Nanobody design against a Tol-Pal system-associated acyl-CoA thioesterase

The target, a thioesterase from Gammaproteobacteria: MKAVSDFNWPVRVYFEDTDAGGIVYHARYLYFLERARTEWLRDLGFNQSELKQQNVMFVVRDMNIKWQKPAMLDEPLDISVSIVEAKKASLKMQQIISTTTEQKVQADVTIACIDAMNKKPMAIPRAIIDLITNRIEQGAKCE

The starting nanobody: QVQLQESGGGLVQPGGSLRLSCAASGTDVGRHRNGWYRQAPGKERELVASINGNGRIIYAESVEGRFTISRDNVKNTLYLQMNSLKPEDTAMYYCRDFYHQSWGQGTQVTVSS

Co-folded model of the target and the binder:
Amino acid sequence: MKAVSDFNWPVRVYFEDTDAGGIVYHARYLYFLERARTEWLRDLGFNQSELKQQNVMFVVRDMNIKWQKPAMLDEPLDISVSIVEAKKASLKMQQIISTTTEQKVQADVTIACIDAMNKKPMAIPRAIIDLITNRIEQGAKCE
Amino acid sequence: QVQLQESGGGLVQPGGSLRLSCAASGTDVGRHRNGWYRQAPGKERELVASINGNGRIIYAESVEGRFTISRDNVKNTLYLQMNSLKPEDTAMYYCRDFYHQSWGQGTQVTVSS
């Protein structure tokens, strides 16, 4: 039995996402995965513009993706985000793209937290860490 | 426009209980992460508890086991049951909708003899 994911985001397949065969082009799944990660951050109370102003940027470092079954035009998809490991400057995530009945894509994604000015690794802000590790550390601040 | 209205604060003795409510409009408490923060005089606002659309709950260490967050999706209302209250729980308590970055006006909880 699979654990409940930390976050889910709905996506509808549009014509622009499909190839001539009527199925989603392989690269488009990466866009769906990224949208879900962006909305996951928003669900924690953070947005990309505010983080960038604080010199915080998240970048994908590694991705292993398995295209298991194709998605079709007009299919309603659900994109999950689950945090499987949190390190000082990186997060490992599992993301599943599925319908109500069928898993389409599984991705293992490592994202790194970097300083937007010098592009060097930096610690993930405590306010974010506290919301993904199911605890509040002393000194956490709300945004 | 999101509006959050807290209620249920008051004066209570140590060891007592209170239940806070947050009536929401312009948002869906069942879809988005919502939570409670508190701010004591001279301190920064701190997270107390939150619950997301998937039902995942986070508690501050200082309140775990004593406070329970819950919601009623029909009434679109968020709750915080506070038991075994201590003087250090004295603070203004705020409801927050994380996705919309919206706050209520707060309700005062005072724990003293």

Numbering is sequential along each chain. The target's site included a strand with Asp6, Asn8 and Trp9, a helical stretch with Glu39, Arg42, Asp43 and Leu44, the loop at Gly45, and a second helical stretch with Leu131 and Asn134. The nanobody's CDR1 met Asp43, CDR2 reached the strand and Leu131, and CDR3 lay around Arg42 and Gly45. All structures and binding effects here came from computation, not experiment.

Each trial mutated the working design, the best nanobody so far. Mutated residues belong to the binder, and the partners they touched belong to the target.

1. Asn34Thr + Ile58Glu. Asn34 had no steady contact, while Ile58 in CDR2 packed against Leu131 and Asn134. The variant was a far poorer predicted binder, with no reliable pose. Placing a charge against a leucine probably cost hydrophobic packing, though Thr34 may have contributed.

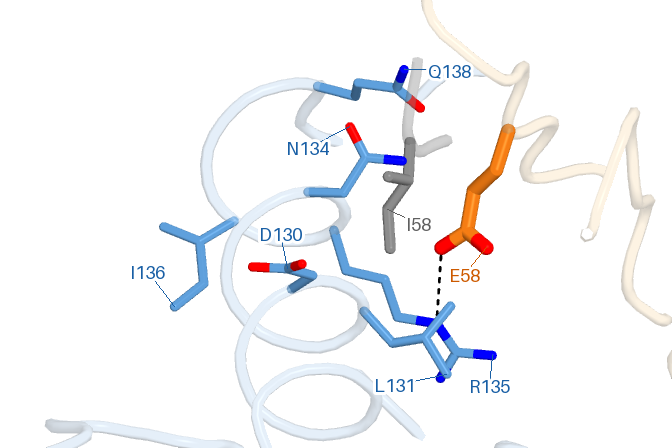
Ile58Glu near target Leu131 and Asn134, with the old side chain gray, the new one orange and target residues blue. Each close-up shows one of several predicted models, with close polar atoms joined by dashes; the text goes by what most predictions agree on, which may be fewer bonds.

2. Asn54Tyr + Ile58Thr. Asn54 in CDR2 hydrogen-bonded to Asn8 and the Ser5 backbone, and Ile58 lay on Leu131 and Asn134. This pair gave a much poorer predicted binder that could not be placed confidently. Tyrosine may have been too bulky to reproduce the amide's bonds, and threonine offered Leu131 less nonpolar surface.

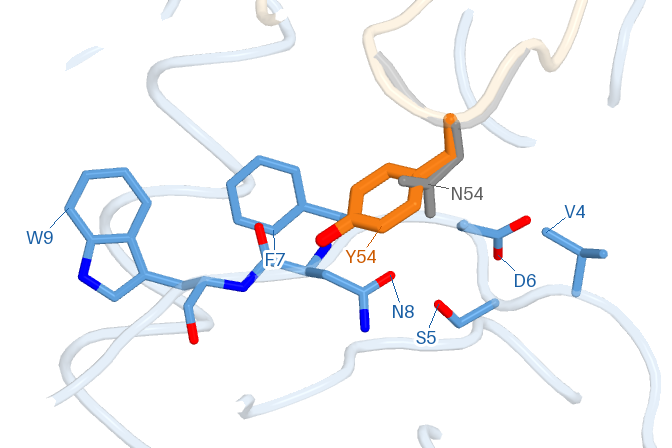
Asn54Tyr, overlaid on the earlier pose, near target Ser5 and Asn8.

3. Arg33Tyr + Ser50Gly + Tyr99Asp. Arg33 in CDR1 formed a salt bridge with Asp43 and packed on Asp43 and Leu44. Ser50 grazed Leu131, while Tyr99 in CDR3 hydrogen-bonded to Glu39 and rested on Arg42. The result was a far poorer predicted binder without a credible pose. Removing a positive charge and adding a negative one plausibly clashed with the acidity of Glu39 and Asp43.

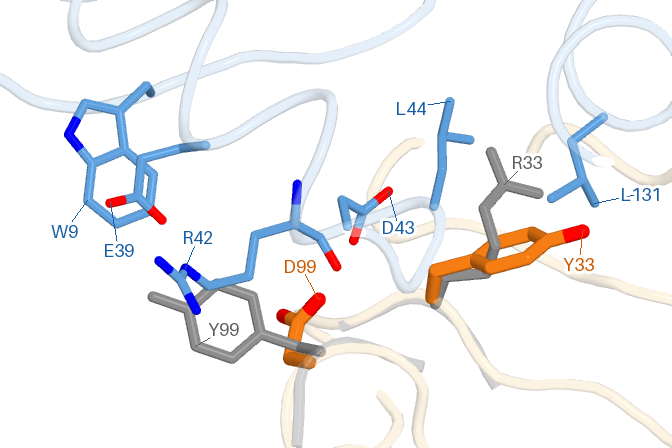
Arg33Tyr and Tyr99Asp, overlaid on the earlier pose, near target Glu39, Arg42 and Asp43.

4. Arg33Val + Ser50Asn. These replaced the arginine paired with Asp43 and the serine at the edge of Leu131. The variant was a much poorer predicted binder, and its placement was uncertain. Valine lacks arginine's reach and hydrogen-bond donors, a likely cause, although Asn50 was not tested alone.

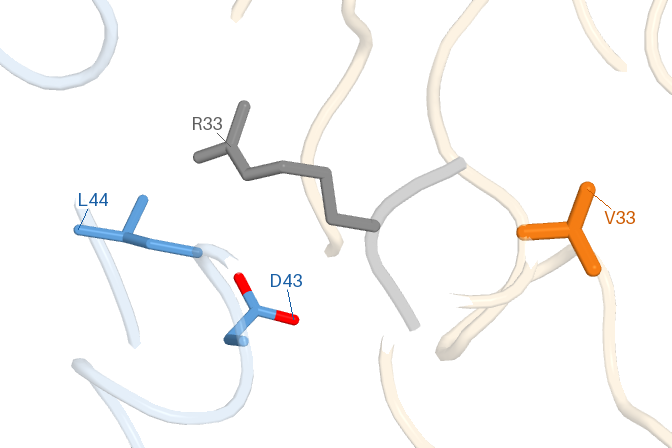
Arg33Val, overlaid on the earlier pose, near target Asp43 and Leu44.

5. His32Phe + Arg56Gly + Tyr99Arg. His32 in CDR1 only brushed Asp43. Arg56 in CDR2 made a salt bridge with Asp6 and a hydrogen bond to the Val4 backbone, and Tyr99 met Glu39 and Arg42. Together they gave a better predicted binder, which became the working design. The pose shifted: Arg99 formed a salt bridge with Glu39 and packed on Trp9 and Arg42, Phe32 remained marginal, and Gly56 had no steady partner. The new charge pair may have outweighed the lost one, but no mutation could be credited individually.

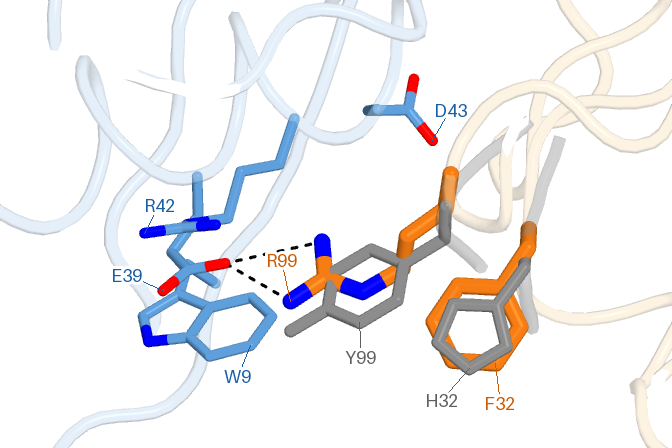
Tyr99Arg and His32Phe near target Trp9, Glu39, Arg42 and Asp43.

6. Arg33Glu + Gly56Leu. Arg33 still paired with Asp43, whereas Gly56 made no lasting contact. A far poorer predicted binder resulted, with no dependable pose. Glu33 would be expected to repel Asp43, and leucine may also have restricted a loop where glycine allowed flexibility.

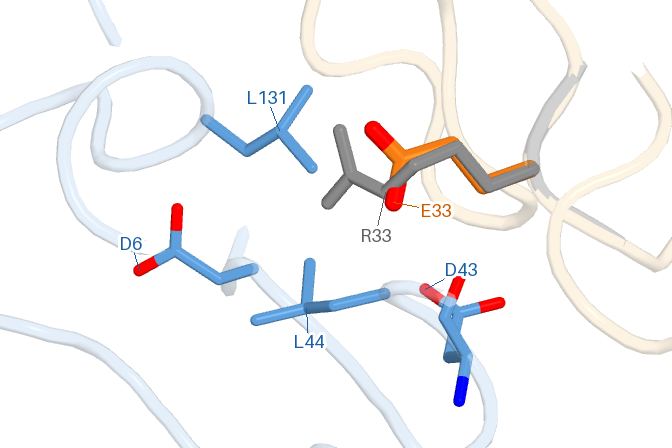
Arg33Glu, overlaid on the earlier pose, near target Asp43 and Leu44.

7. Asn54Thr + Gly55Leu. Asn54 now packed on Val4 and hydrogen-bonded to Ser5 and Asn8, while Gly55 had no regular partner. The variant was a much poorer predicted binder and had no convincing placement. Threonine probably could not copy the amide's bonding pattern, and replacing glycine may have distorted the CDR2 turn.

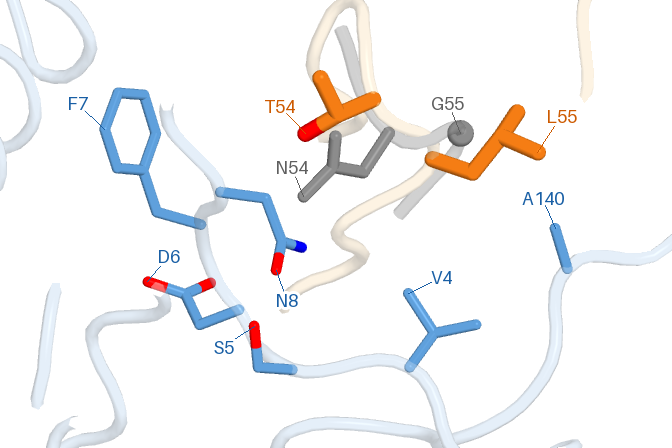
Asn54Thr and Gly55Leu near target Val4, Ser5 and Asn8.

8. Phe32Trp + Asn52Gln. Phe32 lightly touched Asp43, and Asn52 in CDR2 hydrogen-bonded to the Asp6 backbone. This combination was a far poorer predicted binder, lacking a trustworthy pose. Glutamine's extra methylene may have carried the amide past its partner, or tryptophan may have crowded CDR1.

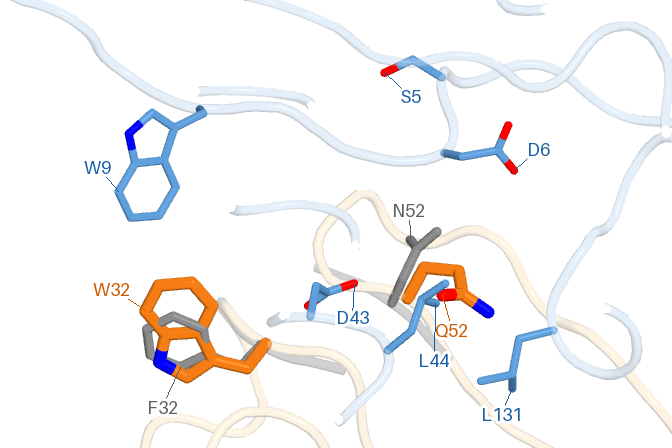
Asn52Gln and Phe32Trp, overlaid on the earlier pose, near target Asp6 and Asp43.

9. Phe32Tyr + Phe98Leu + Arg99Tyr. Phe32 skimmed Asp43, Phe98 in CDR3 packed against Leu44 and Leu131, and Arg99 paired with Glu39. The three produced a much poorer predicted binder with an unresolved pose. A smaller side chain between the two leucines and the loss of a salt bridge were both plausible causes.

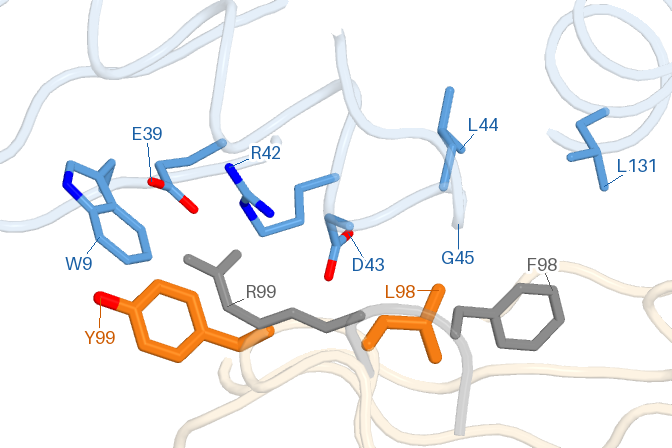
Arg99Tyr and Phe98Leu near target Glu39, Leu44 and Leu131.

10. Gly56Leu + Ile58Ser + Phe98Leu. Gly56 had no steady contact, Ile58 now lay against Leu131 and Thr133, and Phe98 bridged Leu44 and Leu131. The outcome was a far poorer predicted binder that could not be positioned reliably. Two side chains covering Leu131 shrank at once, which probably left that hydrophobic patch underfilled.

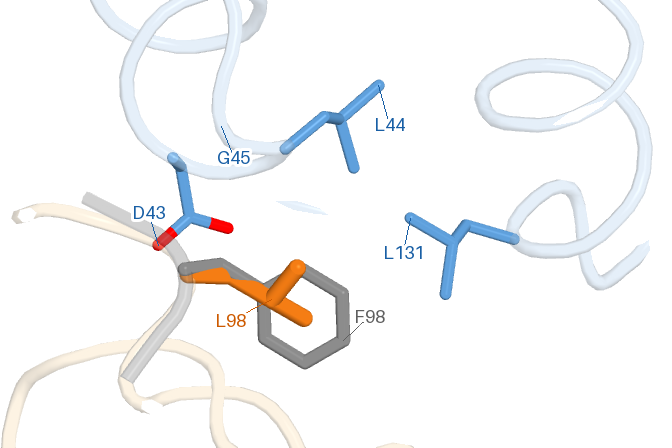
Phe98Leu, overlaid on the earlier pose, near target Leu44 and Leu131.

11. Phe98Leu + Arg99Tyr. These were the CDR3 mutations of trial 9, replacing the ring on Leu44 and Leu131 and the partner of Glu39, with Phe32 retained. The pair made a much poorer predicted binder with no confident placement, so Tyr32 was not needed for such a loss. Because the starting design had accommodated Tyr99, suspicion fell on Leu98, though the surrounding sequence differed.

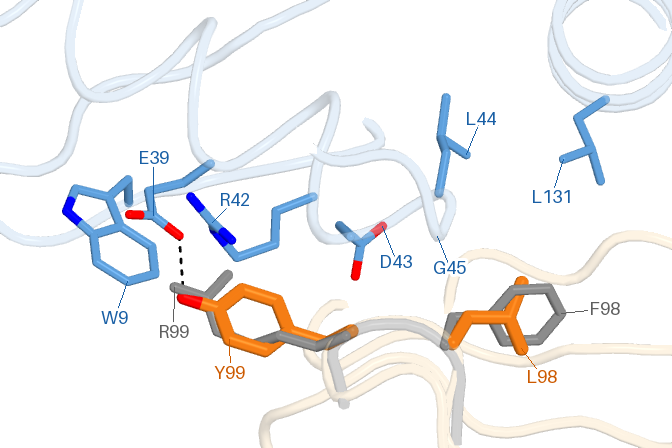
Arg99Tyr and Phe98Leu near target Trp9, Glu39, Arg42, Leu44 and Leu131.

12. Phe32Tyr + Arg33Lys + Phe98Ile. Phe32 sat at the margin of Asp43, Arg33 formed a salt bridge with it, and Phe98 covered the two leucines. Although each mutation was conservative, the variant was a far poorer predicted binder without a reliable pose. Lysine kept the charge and isoleucine the hydrophobicity, suggesting that the flat shape of the guanidinium group, the ring or both mattered.

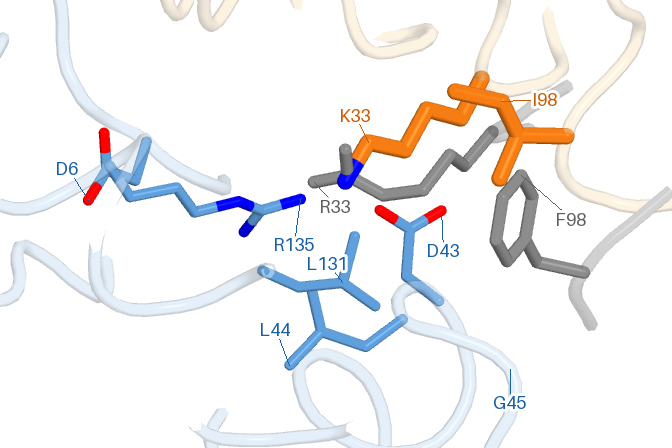
Arg33Lys and Phe98Ile near target Asp43, Leu44 and Leu131.

13. Ile58Val + Arg99His. Ile58 packed on Leu131 and Thr133, while Arg99 paired with Glu39 and leaned on Trp9 and Arg42. The variant was a better predicted binder and became the working design. Val58 packed on Leu131 and Asn134. His99 hydrogen-bonded to both Glu39 and Asp43 and packed against them and Arg42. The binder's Arg33 exchanged its salt bridge for a hydrogen bond to the Asp43 backbone. A compact ring engaging both acidic residues may explain the gain, but Val58's share was unknown.

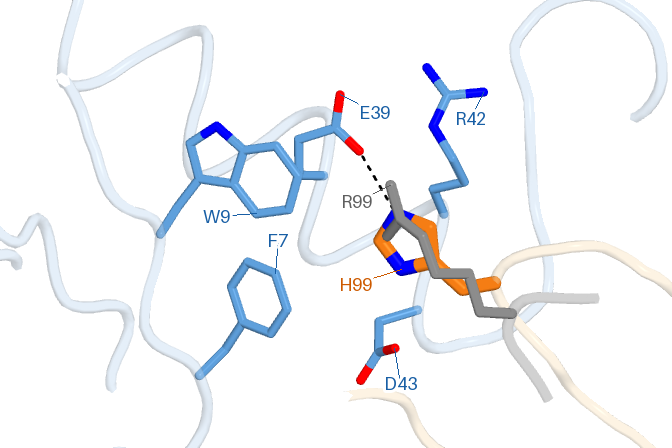
Arg99His near target Glu39, Arg42 and Asp43.

14. Arg33Ser + Tyr59Thr. Arg33 hydrogen-bonded to Asp43 and packed on Asp43 and Leu131, and Tyr59 in CDR2 had no steady contact. This was a much poorer predicted binder, and its pose shifted. Ser33 hydrogen-bonded to Asp43 and Arg135, Thr59 grazed Gln138, and the binder's Ile57 backbone bonded to Gln138. However, positions 33, 47 and 58 of the binder all lost their packing on Leu131. The new polar contacts apparently could not replace that hydrophobic cover.

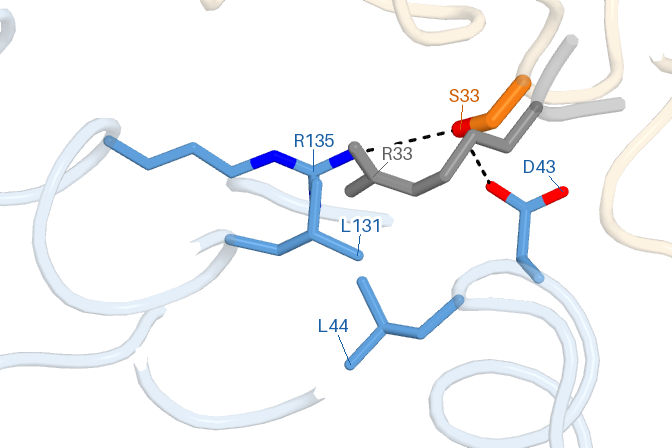
Arg33Ser near target Asp43, Leu131 and Arg135.

15. Gly56Val + Arg96His + Phe98Met. Gly56 just reached Arg135, Arg96 in CDR3 brushed Gly45, and Phe98 packed on Leu44, Gly45 and Leu131. The set gave a far poorer predicted binder with no credible pose. Flexible methionine may have filled the ring's place badly, though the other mutations could also have disturbed their loops.

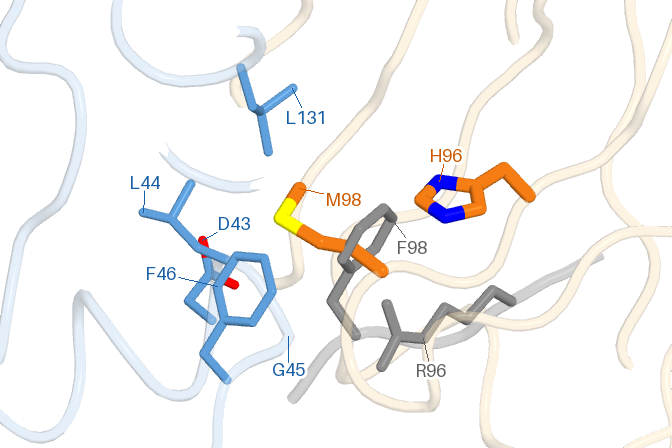
Phe98Met and Arg96His near target Leu44, Gly45 and Leu131.

The best design came from trial 13 and differed from the start by His32Phe + Arg56Gly + Ile58Val + Tyr99His. It was a far better predicted binder than the starting nanobody, with a moderately confident modelled interface.

Its sequence: QVQLQESGGGLVQPGGSLRLSCAASGTDVGRFRNGWYRQAPGKERELVASINGNGGIVYAESVEGRFTISRDNVKNTLYLQMNSLKPEDTAMYYCRDFHHQSWGQGTQVTVSS

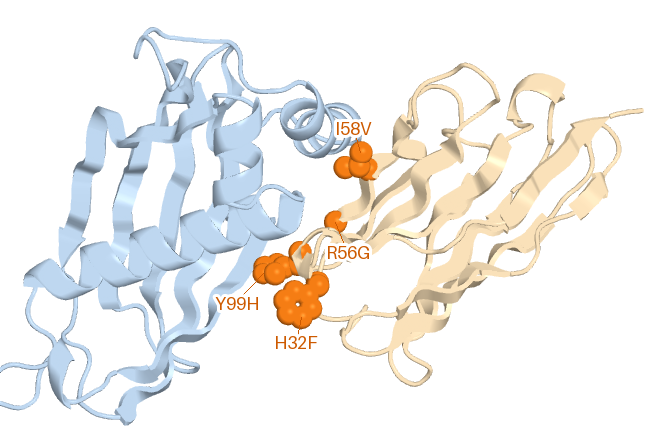
The final complex, with the target pale blue, the binder pale orange and the side chains that differ from the start as orange spheres.

Since mutations always came in groups, the preferences at single positions remain inferences. The predictions favored hydrophobic cover for the target's Leu44 and Leu131, supplied by the binder's Phe98, framework Leu47 and valine or isoleucine at 58. Against the acidic Glu39 and Asp43, they favored Arg33 and a hydrogen-bond donor at 99, with histidine in the best design. They also retained the short amides Asn52 and Asn54 along the target's Ser5 to Asn8, and Gln101 bonded to the target's Gly45 and Glu50. The salt bridge from binder position 56 was dispensable, and glycine served there.

The predictions disfavored variants with acidic residues at binder positions 33 or 99, polar residues at 58, nonaromatic residues at 98, or larger side chains replacing Gly55 or Gly56. Every variant that replaced Arg33, Asn52 or Asn54, even conservatively, was a far poorer predicted binder.